A binder for this site on a bacterial NUDIX hydrolase had to cover a surface that was partly greasy and partly charged. A helix presented hydrophobic side chains interspersed with glutamates and an arginine, and an acidic loop lay just before it.

Target sequence: MLIRKAGAIILSSDSSDKVGLIYRTKQKDWSFPKGHIESEESSFEAMIREVVEESGLKVKLLQELPDMNYVDSQGNEVLISMYLVKSMDDNNTFGKSGDDVVEWVKIEEVSEILTYENLKKYYREILPIIFSYKSVQE

Starting minibinder, 66 residues: MKILLKQLYYEVKTKKDENGEPYFVIIFLNIFKDKKGEIFLRIRIIILKKKKRKKKSYYFNLSKLN

In silico complex, binder last:
Amino acid sequence: MLIRKAGAIILSSDSSDKVGLIYRTKQKDWSFPKGHIESEESSFEAMIREVVEESGLKVKLLQELPDMNYVDSQGNEVLISMYLVKSMDDNNTFGKSGDDVVEWVKIEEVSEILTYENLKKYYREILPIIFSYKSVQE
Amino acid sequence: MKILLKQLYYEVKTKKDENGEPYFVIIFLNIFKDKKGEIFLRIRIIILKKKKRKKKSYYFNLSKLN
């Protein structure tokens, strides 16, 4: 069965060298904000909704990223539409549930902090794209 | 099945309710195609409050415009 999700890698507005990660306190894991694409929802709409729900952040789109693809523990193929976005205000993180925490992590440390190997691999593959925005920002 | 052709605009507004609790209003404007191949302008509004969602969508058929 194919599971469709949307998610984002969030660049910091206050620091050009940080990425926003989600720590899920129940699962005790680090990941990018992401979730199921709902009925009648585009992948972009799902990404914005999931970012707001999980982080409370307002973002602007920088570009689309390659899809993330993996097989979950139940054998389902998961396909995640990914976006690179920039936070408009790093401190606007309230209004979500109290279970998850947003942490701003240096770009070079993200791969070590991410919990799952597929996320680490994906991040390393898209890291050159992130660096292209760092150089443009000066 | 509906296909997003183009995302034109979106906005996220932060608001507080009467108890001071924050909530969000998300507004999307986009162009999509339905299963019959007709093209629509869609305005979609999502209200997010304490993980609860309320959604409204408005559709304007562009295929019937010349």

All structures and changes in binding described here were computed, and none was measured experimentally.

The starting binder faced the helix with four strands. Its Tyr10, Val12, Phe24, Ile26 and Phe28 covered the target's Phe44, Ile48 and Val52, while its Lys2, Arg42, Arg44, Arg53 and Lys55 formed salt bridges with target glutamates. Each round made replacements in the best design so far and was compared with it.

## Round 1: F24Y

F24Y was predicted to be binding-neutral. In the binder's second strand, Phe24 lay against the target's Val52, Gly56 and Gly95. Tyrosine kept these contacts and added a hydrogen bond to the backbone of target Phe94, while binder Lys2 lost its salt bridge. The hydroxyl brought no net benefit, and the starting design was retained.

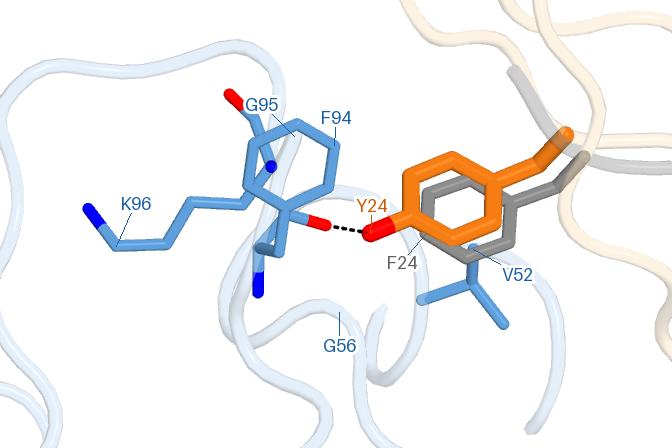
F24Y beside target Val52, Gly56, Phe94, Gly95 and Lys96, with the old side chain gray, the new one orange and target residues blue. Only one of the repeated predictions is pictured each time, with dashes for its possible hydrogen bonds; the text counts only contacts that most of the models share.

## Round 2: P22I

For the P22I variant, the modelled interface bound no differently. Pro22, in the second strand, rested against Phe94 in a target loop, and isoleucine did the same. Either nonpolar side chain apparently served, and proline stayed.

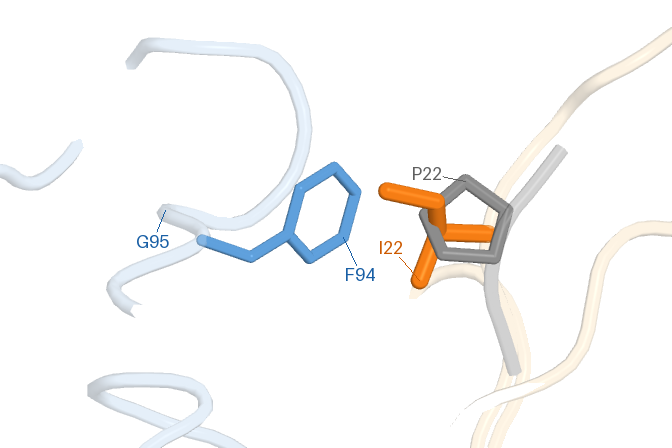
P22I near target Phe94 and Gly95.

## Round 3: I26D, R42Y and R53H

With I26D, R42Y and R53H, predicted affinity sank far below that of the best design so far. No reliable binding arrangement emerged, and the variant was dropped. Binder Ile26 had covered target Ile48 and Val52, where a buried aspartate would be costly to strip of water. Binder Arg42 had paired with target Glu45, and binder Arg53 with target Glu38 and Glu53; tyrosine and a mostly neutral histidine would replace those charges poorly. Any of these changes could have contributed.

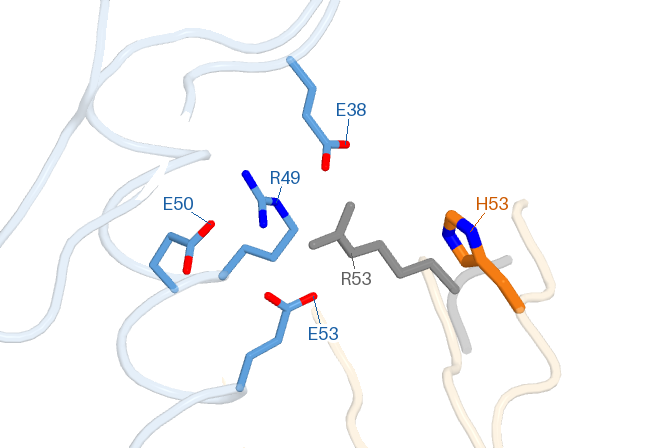
R53H, with the variant overlaid on the earlier design's pose, near target Glu38, Arg49, Glu50 and Glu53.

## Round 4: K2I

K2I made no appreciable difference to computed binding. Lys2, in the binder's N-terminal loop, had formed a salt bridge with target Glu40, whereas isoleucine simply leaned against that residue. Binder Arg44 also lost its bridge to target Glu45. Both ion pairs seemed dispensable, perhaps because water competes well for exposed charges. The replacement was not adopted in this round.

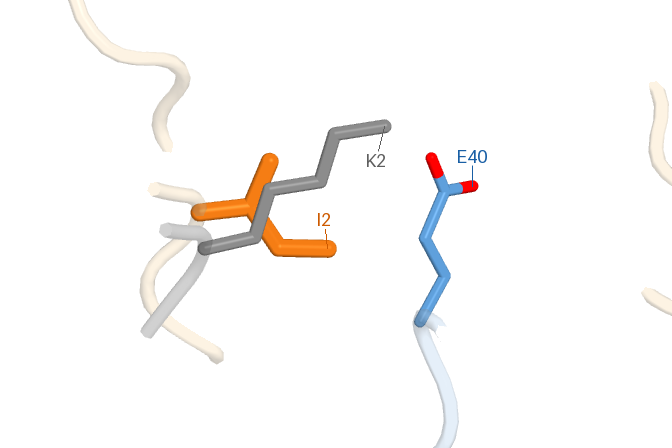
K2I beside target Glu40.

## Round 5: L4Y, P22V and F28Y

The variant carrying L4Y, P22V and F28Y was predicted to bind about as well as the best design so far. Binder Tyr4 touched target Ser42, as leucine had, and Val22 met target Gly95 instead of Phe94. Binder Tyr28 kept the contacts with target Glu45 and Ile48 and hydrogen-bonded to the Glu45 backbone, but gave up Phe44. The salt bridges of binder Lys2 and Arg44 disappeared. Gains and losses may have cancelled, and the starting design remained.

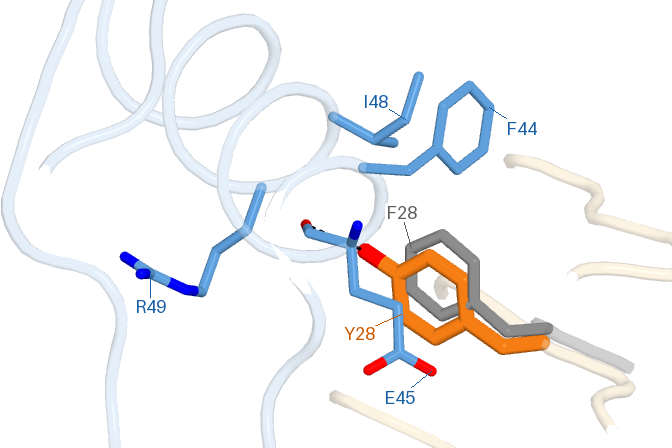
F28Y among target Phe44, Glu45, Ile48 and Arg49.

## Round 6: I26V, N30H and Y59F

With I26V, N30H and Y59F, expected affinity fell below that of the best design so far. The shorter Val26 only grazed target Ile48 and Val52. Binder His30 touched target Glu45 without the hydrogen bond that asparagine had made, and Phe59, lacking a hydroxyl, lost the bond to target Glu40. New hydrogen bonds from binder Val12 to target Lys58 and from Arg44 to the Glu40 backbone evidently did not compensate. The loss could not be assigned to one replacement, and none was kept.

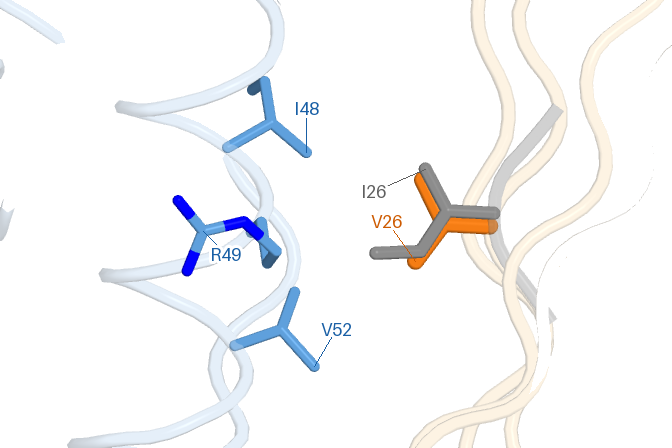
I26V facing target Ile48, Arg49 and Val52.

## Round 7: Y10Q, F28L and R53K

Together, Y10Q, F28L and R53K were a large predicted loss for binding. The variant could not be placed on the target with confidence and was discarded. Binder Tyr10 and Phe28 had both covered target Phe44 and Ile48, and Tyr10 had also hydrogen-bonded to the backbone of target Val59. Removing both rings plausibly left this hydrophobic patch poorly covered. Lysine preserved the charge at binder position 53, but its effect was not isolated.

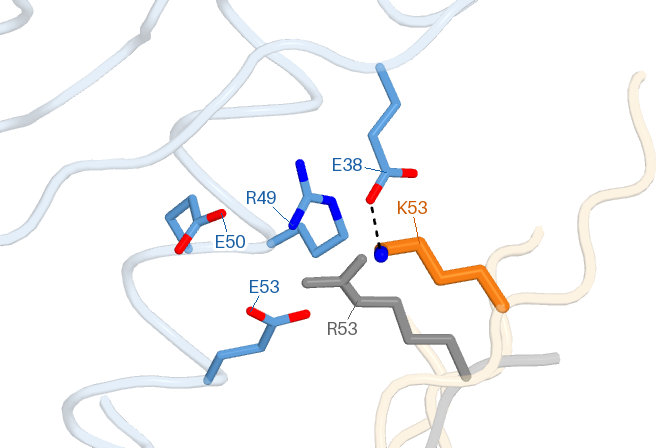
R53K near target Glu38, Arg49, Glu50 and Glu53.

## Round 8: K2I, L4F and L29I

With K2I, L4F and L29I, the modelled interface bound better. Binder Ile2 again lay against target Glu40, and Phe4, in the first strand, took over leucine's contact with target Ser42. Neither residue at binder position 29 steadily touched the target. Binder Arg44 lost its salt bridge, and Leu48 its contact with target Arg49.

Because K2I alone had been neutral, the gain probably involved the broader ring at position 4, the β-branched isoleucine favoring the strand at 29, or the combination. All three were carried forward in the new best design so far.

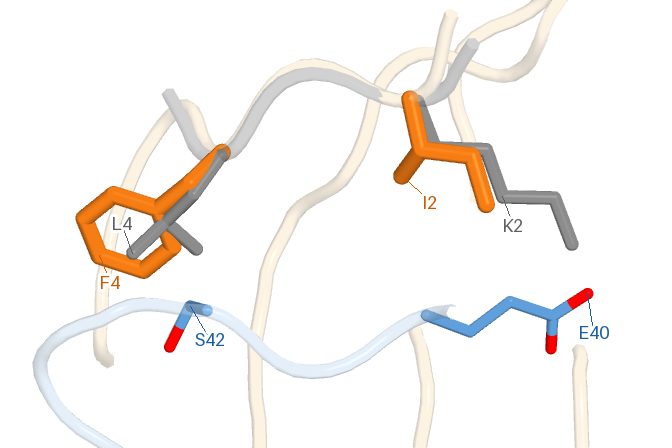
L4F and K2I beside target Glu40 and Ser42.

## Round 9: V12Y

The V12Y variant's computed affinity dropped below that of the best design so far. Val12, in the first strand, sat against target Val52 and Lys58 and made a backbone hydrogen bond to Lys58. Tyrosine reached further, to target Ile48 and the Val59 backbone, but the bond to Lys58 was lost. Binder Ile26 shifted from target Arg49 to Ile48, and Arg44 regained its salt bridge. The bulky ring may have displaced the strand from a closer fit, and valine was kept.

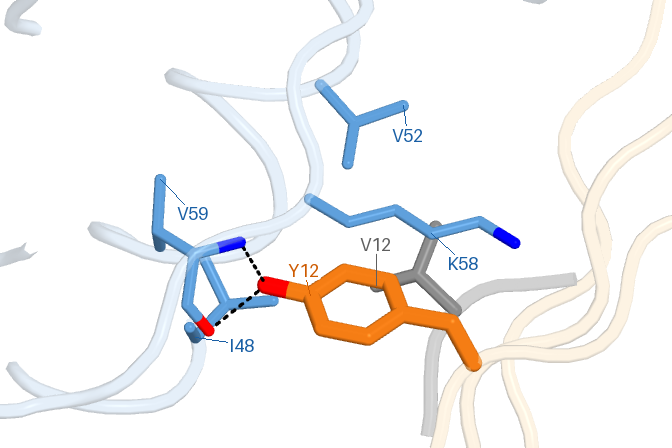
V12Y among target Ile48, Val52, Lys58 and Val59.

## Round 10: R53M

R53M was computed to be binding-neutral. In the binder's fourth strand, Arg53 bridged to target Glu38 and Glu53 but also lay against the like-charged Arg49. Methionine kept only the contact with Arg49, so relief from repulsion may have offset the lost attraction. This suggested that the losses in rounds 3 and 7 owed more to the other replacements. Arginine was retained.

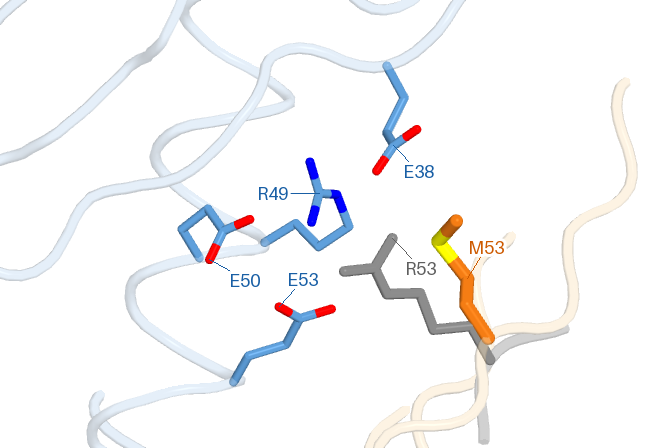
R53M near target Glu38, Arg49, Glu50 and Glu53.

## Round 11: K55G

For the K55G variant, predicted binding was essentially unchanged. Lys55, also in the fourth strand, had paired with Glu38 in the target's acidic loop, while glycine made no lasting contact. This salt bridge seemed to contribute little, and the variant was not taken forward.

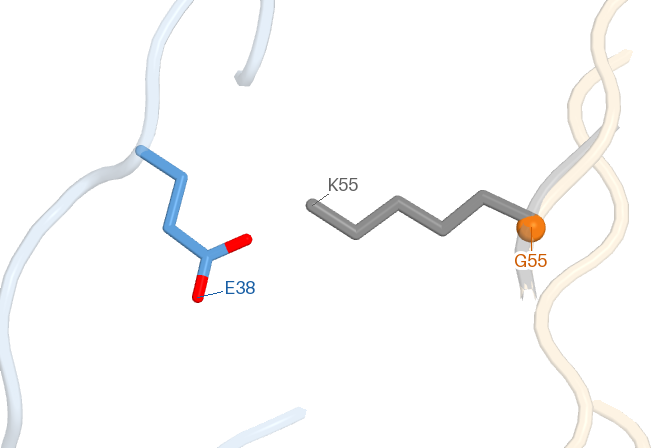
K55G beside target Glu38.

## Round 12: F32V

The F32V variant's predicted affinity rose above that of the best design so far. Neither phenylalanine nor valine at this second-strand position steadily touched the target, so contacts did not explain the gain. Valine favors β-strands and may have helped the sheet hold its shape. F32V was carried forward.

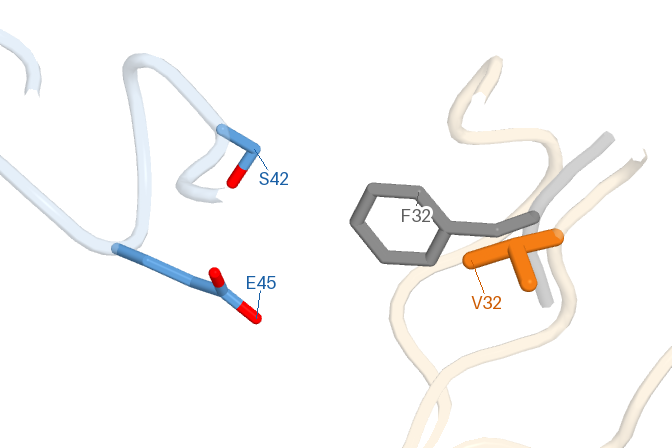
F32V with target Ser42 and Glu45.

## Round 13: K51G

K51G was a predicted gain for binding. Position 51, in the loop before the binder's fourth strand, had no lasting target contact before or after. Nearby, however, binder Arg53 gained a salt bridge to target Glu50 and settled against target Glu53. Glycine may have eased the turn and let the strand lie closer. This variant became the best design so far.

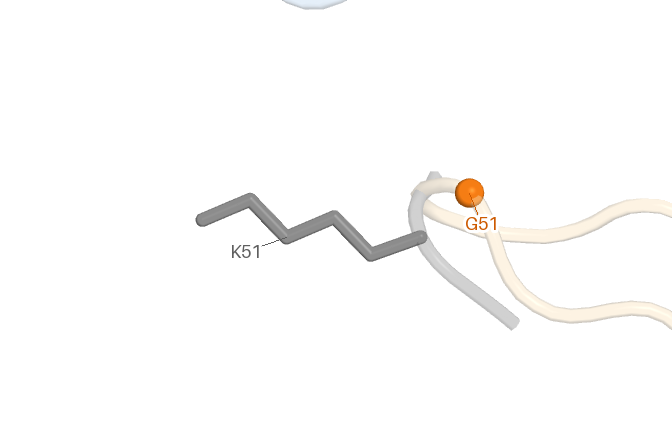
K51G, with no target residue close enough to be drawn.

## Round 14: F24H

With F24H, the modelled interface bound about equally well. Binder Phe24 by then touched target Val52, Gly56 and Phe94, whereas the smaller, more polar histidine kept only Val52. Taken with round 1, this suggested that various rings sufficed while Val52 stayed covered. Phenylalanine remained.

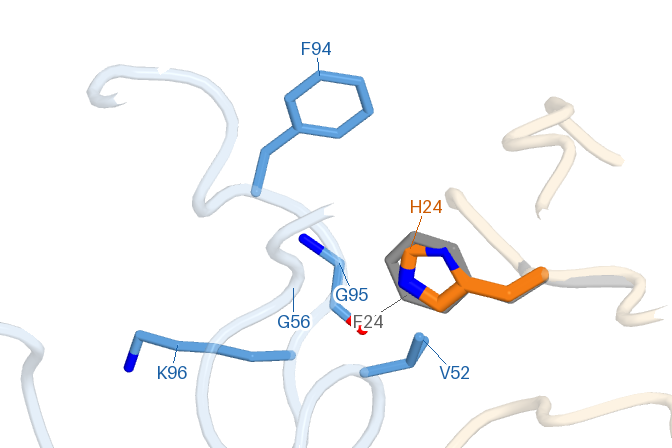
F24H near target Val52, Gly56, Phe94, Gly95 and Lys96.

## Round 15: R42Q

The R42Q variant's expected affinity sank far below that of the best design so far. From the third strand, binder Arg42 had formed a salt bridge with target Glu45 and a hydrogen bond to the Glu40 backbone. The shorter, uncharged glutamine only brushed Glu45, and binder Arg53 lost its close fit against target Glu53. Binder Arg44 resumed pairing with Glu45 without making up the loss. Arginine was kept, as its reach and guanidinium group seemed to tie the target's loop and helix to the binder.

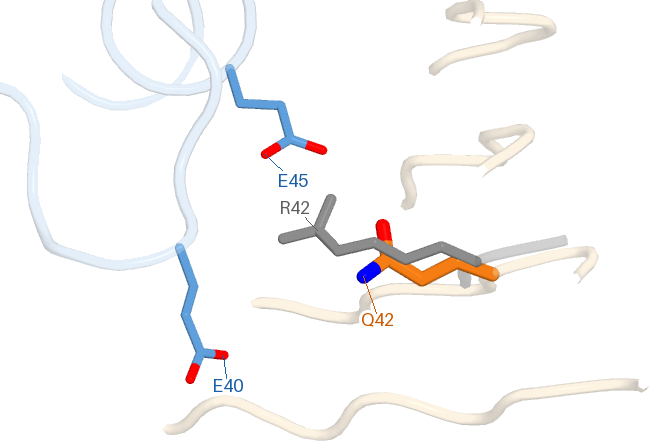
R42Q beside target Glu40 and Glu45.

## Round 16: P22I

P22I, repeated on the updated design, was predicted to be binding-neutral. Binder Ile22 kept proline's contact with target Phe94 and also reached Gly95. As in round 2, the larger side chain offered no evident advantage, and it was not adopted.

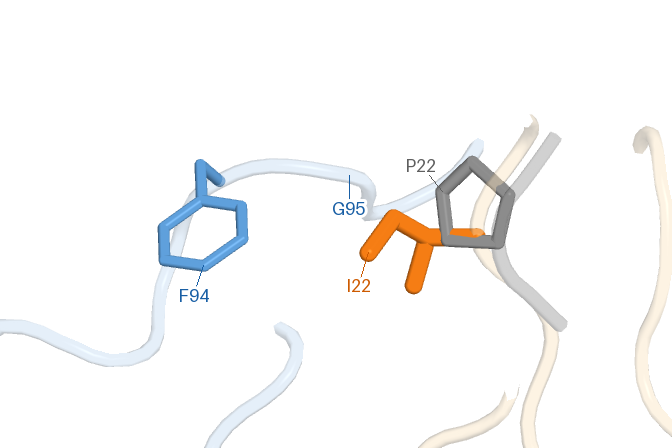
P22I alongside target Phe94 and Gly95.

## The resulting design

The best design overall came from round 13 and carried K2I, L4F, L29I, F32V and K51G. Its interface was modelled with confidence, and its predicted binding was far better than that of the starting design.

Final sequence: MIIFLKQLYYEVKTKKDENGEPYFVIIFINIVKDKKGEIFLRIRIIILKKGKRKKKSYYFNLSKLN

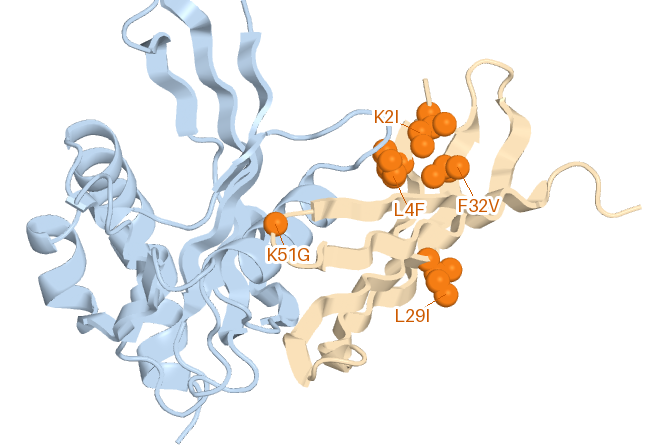
The whole final complex, with the target pale blue, the binder pale orange and side chains differing from the start as orange spheres.

## What the target favored

The predictions favored an arginine at binder position 42, engaging target Glu45 and the Glu40 backbone, and a compact valine at 12, against target Val52 and Lys58. They also favored covering target Phe44, Ile48 and Val52 with aromatic residues at binder positions 10 and 28 and isoleucine at 26, and keeping Asn30 and Tyr59 as hydrogen-bond donors to target Glu45 and Glu40. Support for those five positions came only from combined replacements.

Binder positions 22 and 24 tolerated substitution, and the salt bridges from 2, 44, 53 and 55 appeared dispensable. Predicted gains came from valine at 32 and glycine at 51, both without steady target contact, and from Ile2, Phe4 and Ile29 as a group. The changes to avoid, on these predictions, were removing the arginine at 42, putting a bulky ring at 12 and, less certainly, placing smaller or polar side chains over the center of the target's hydrophobic patch.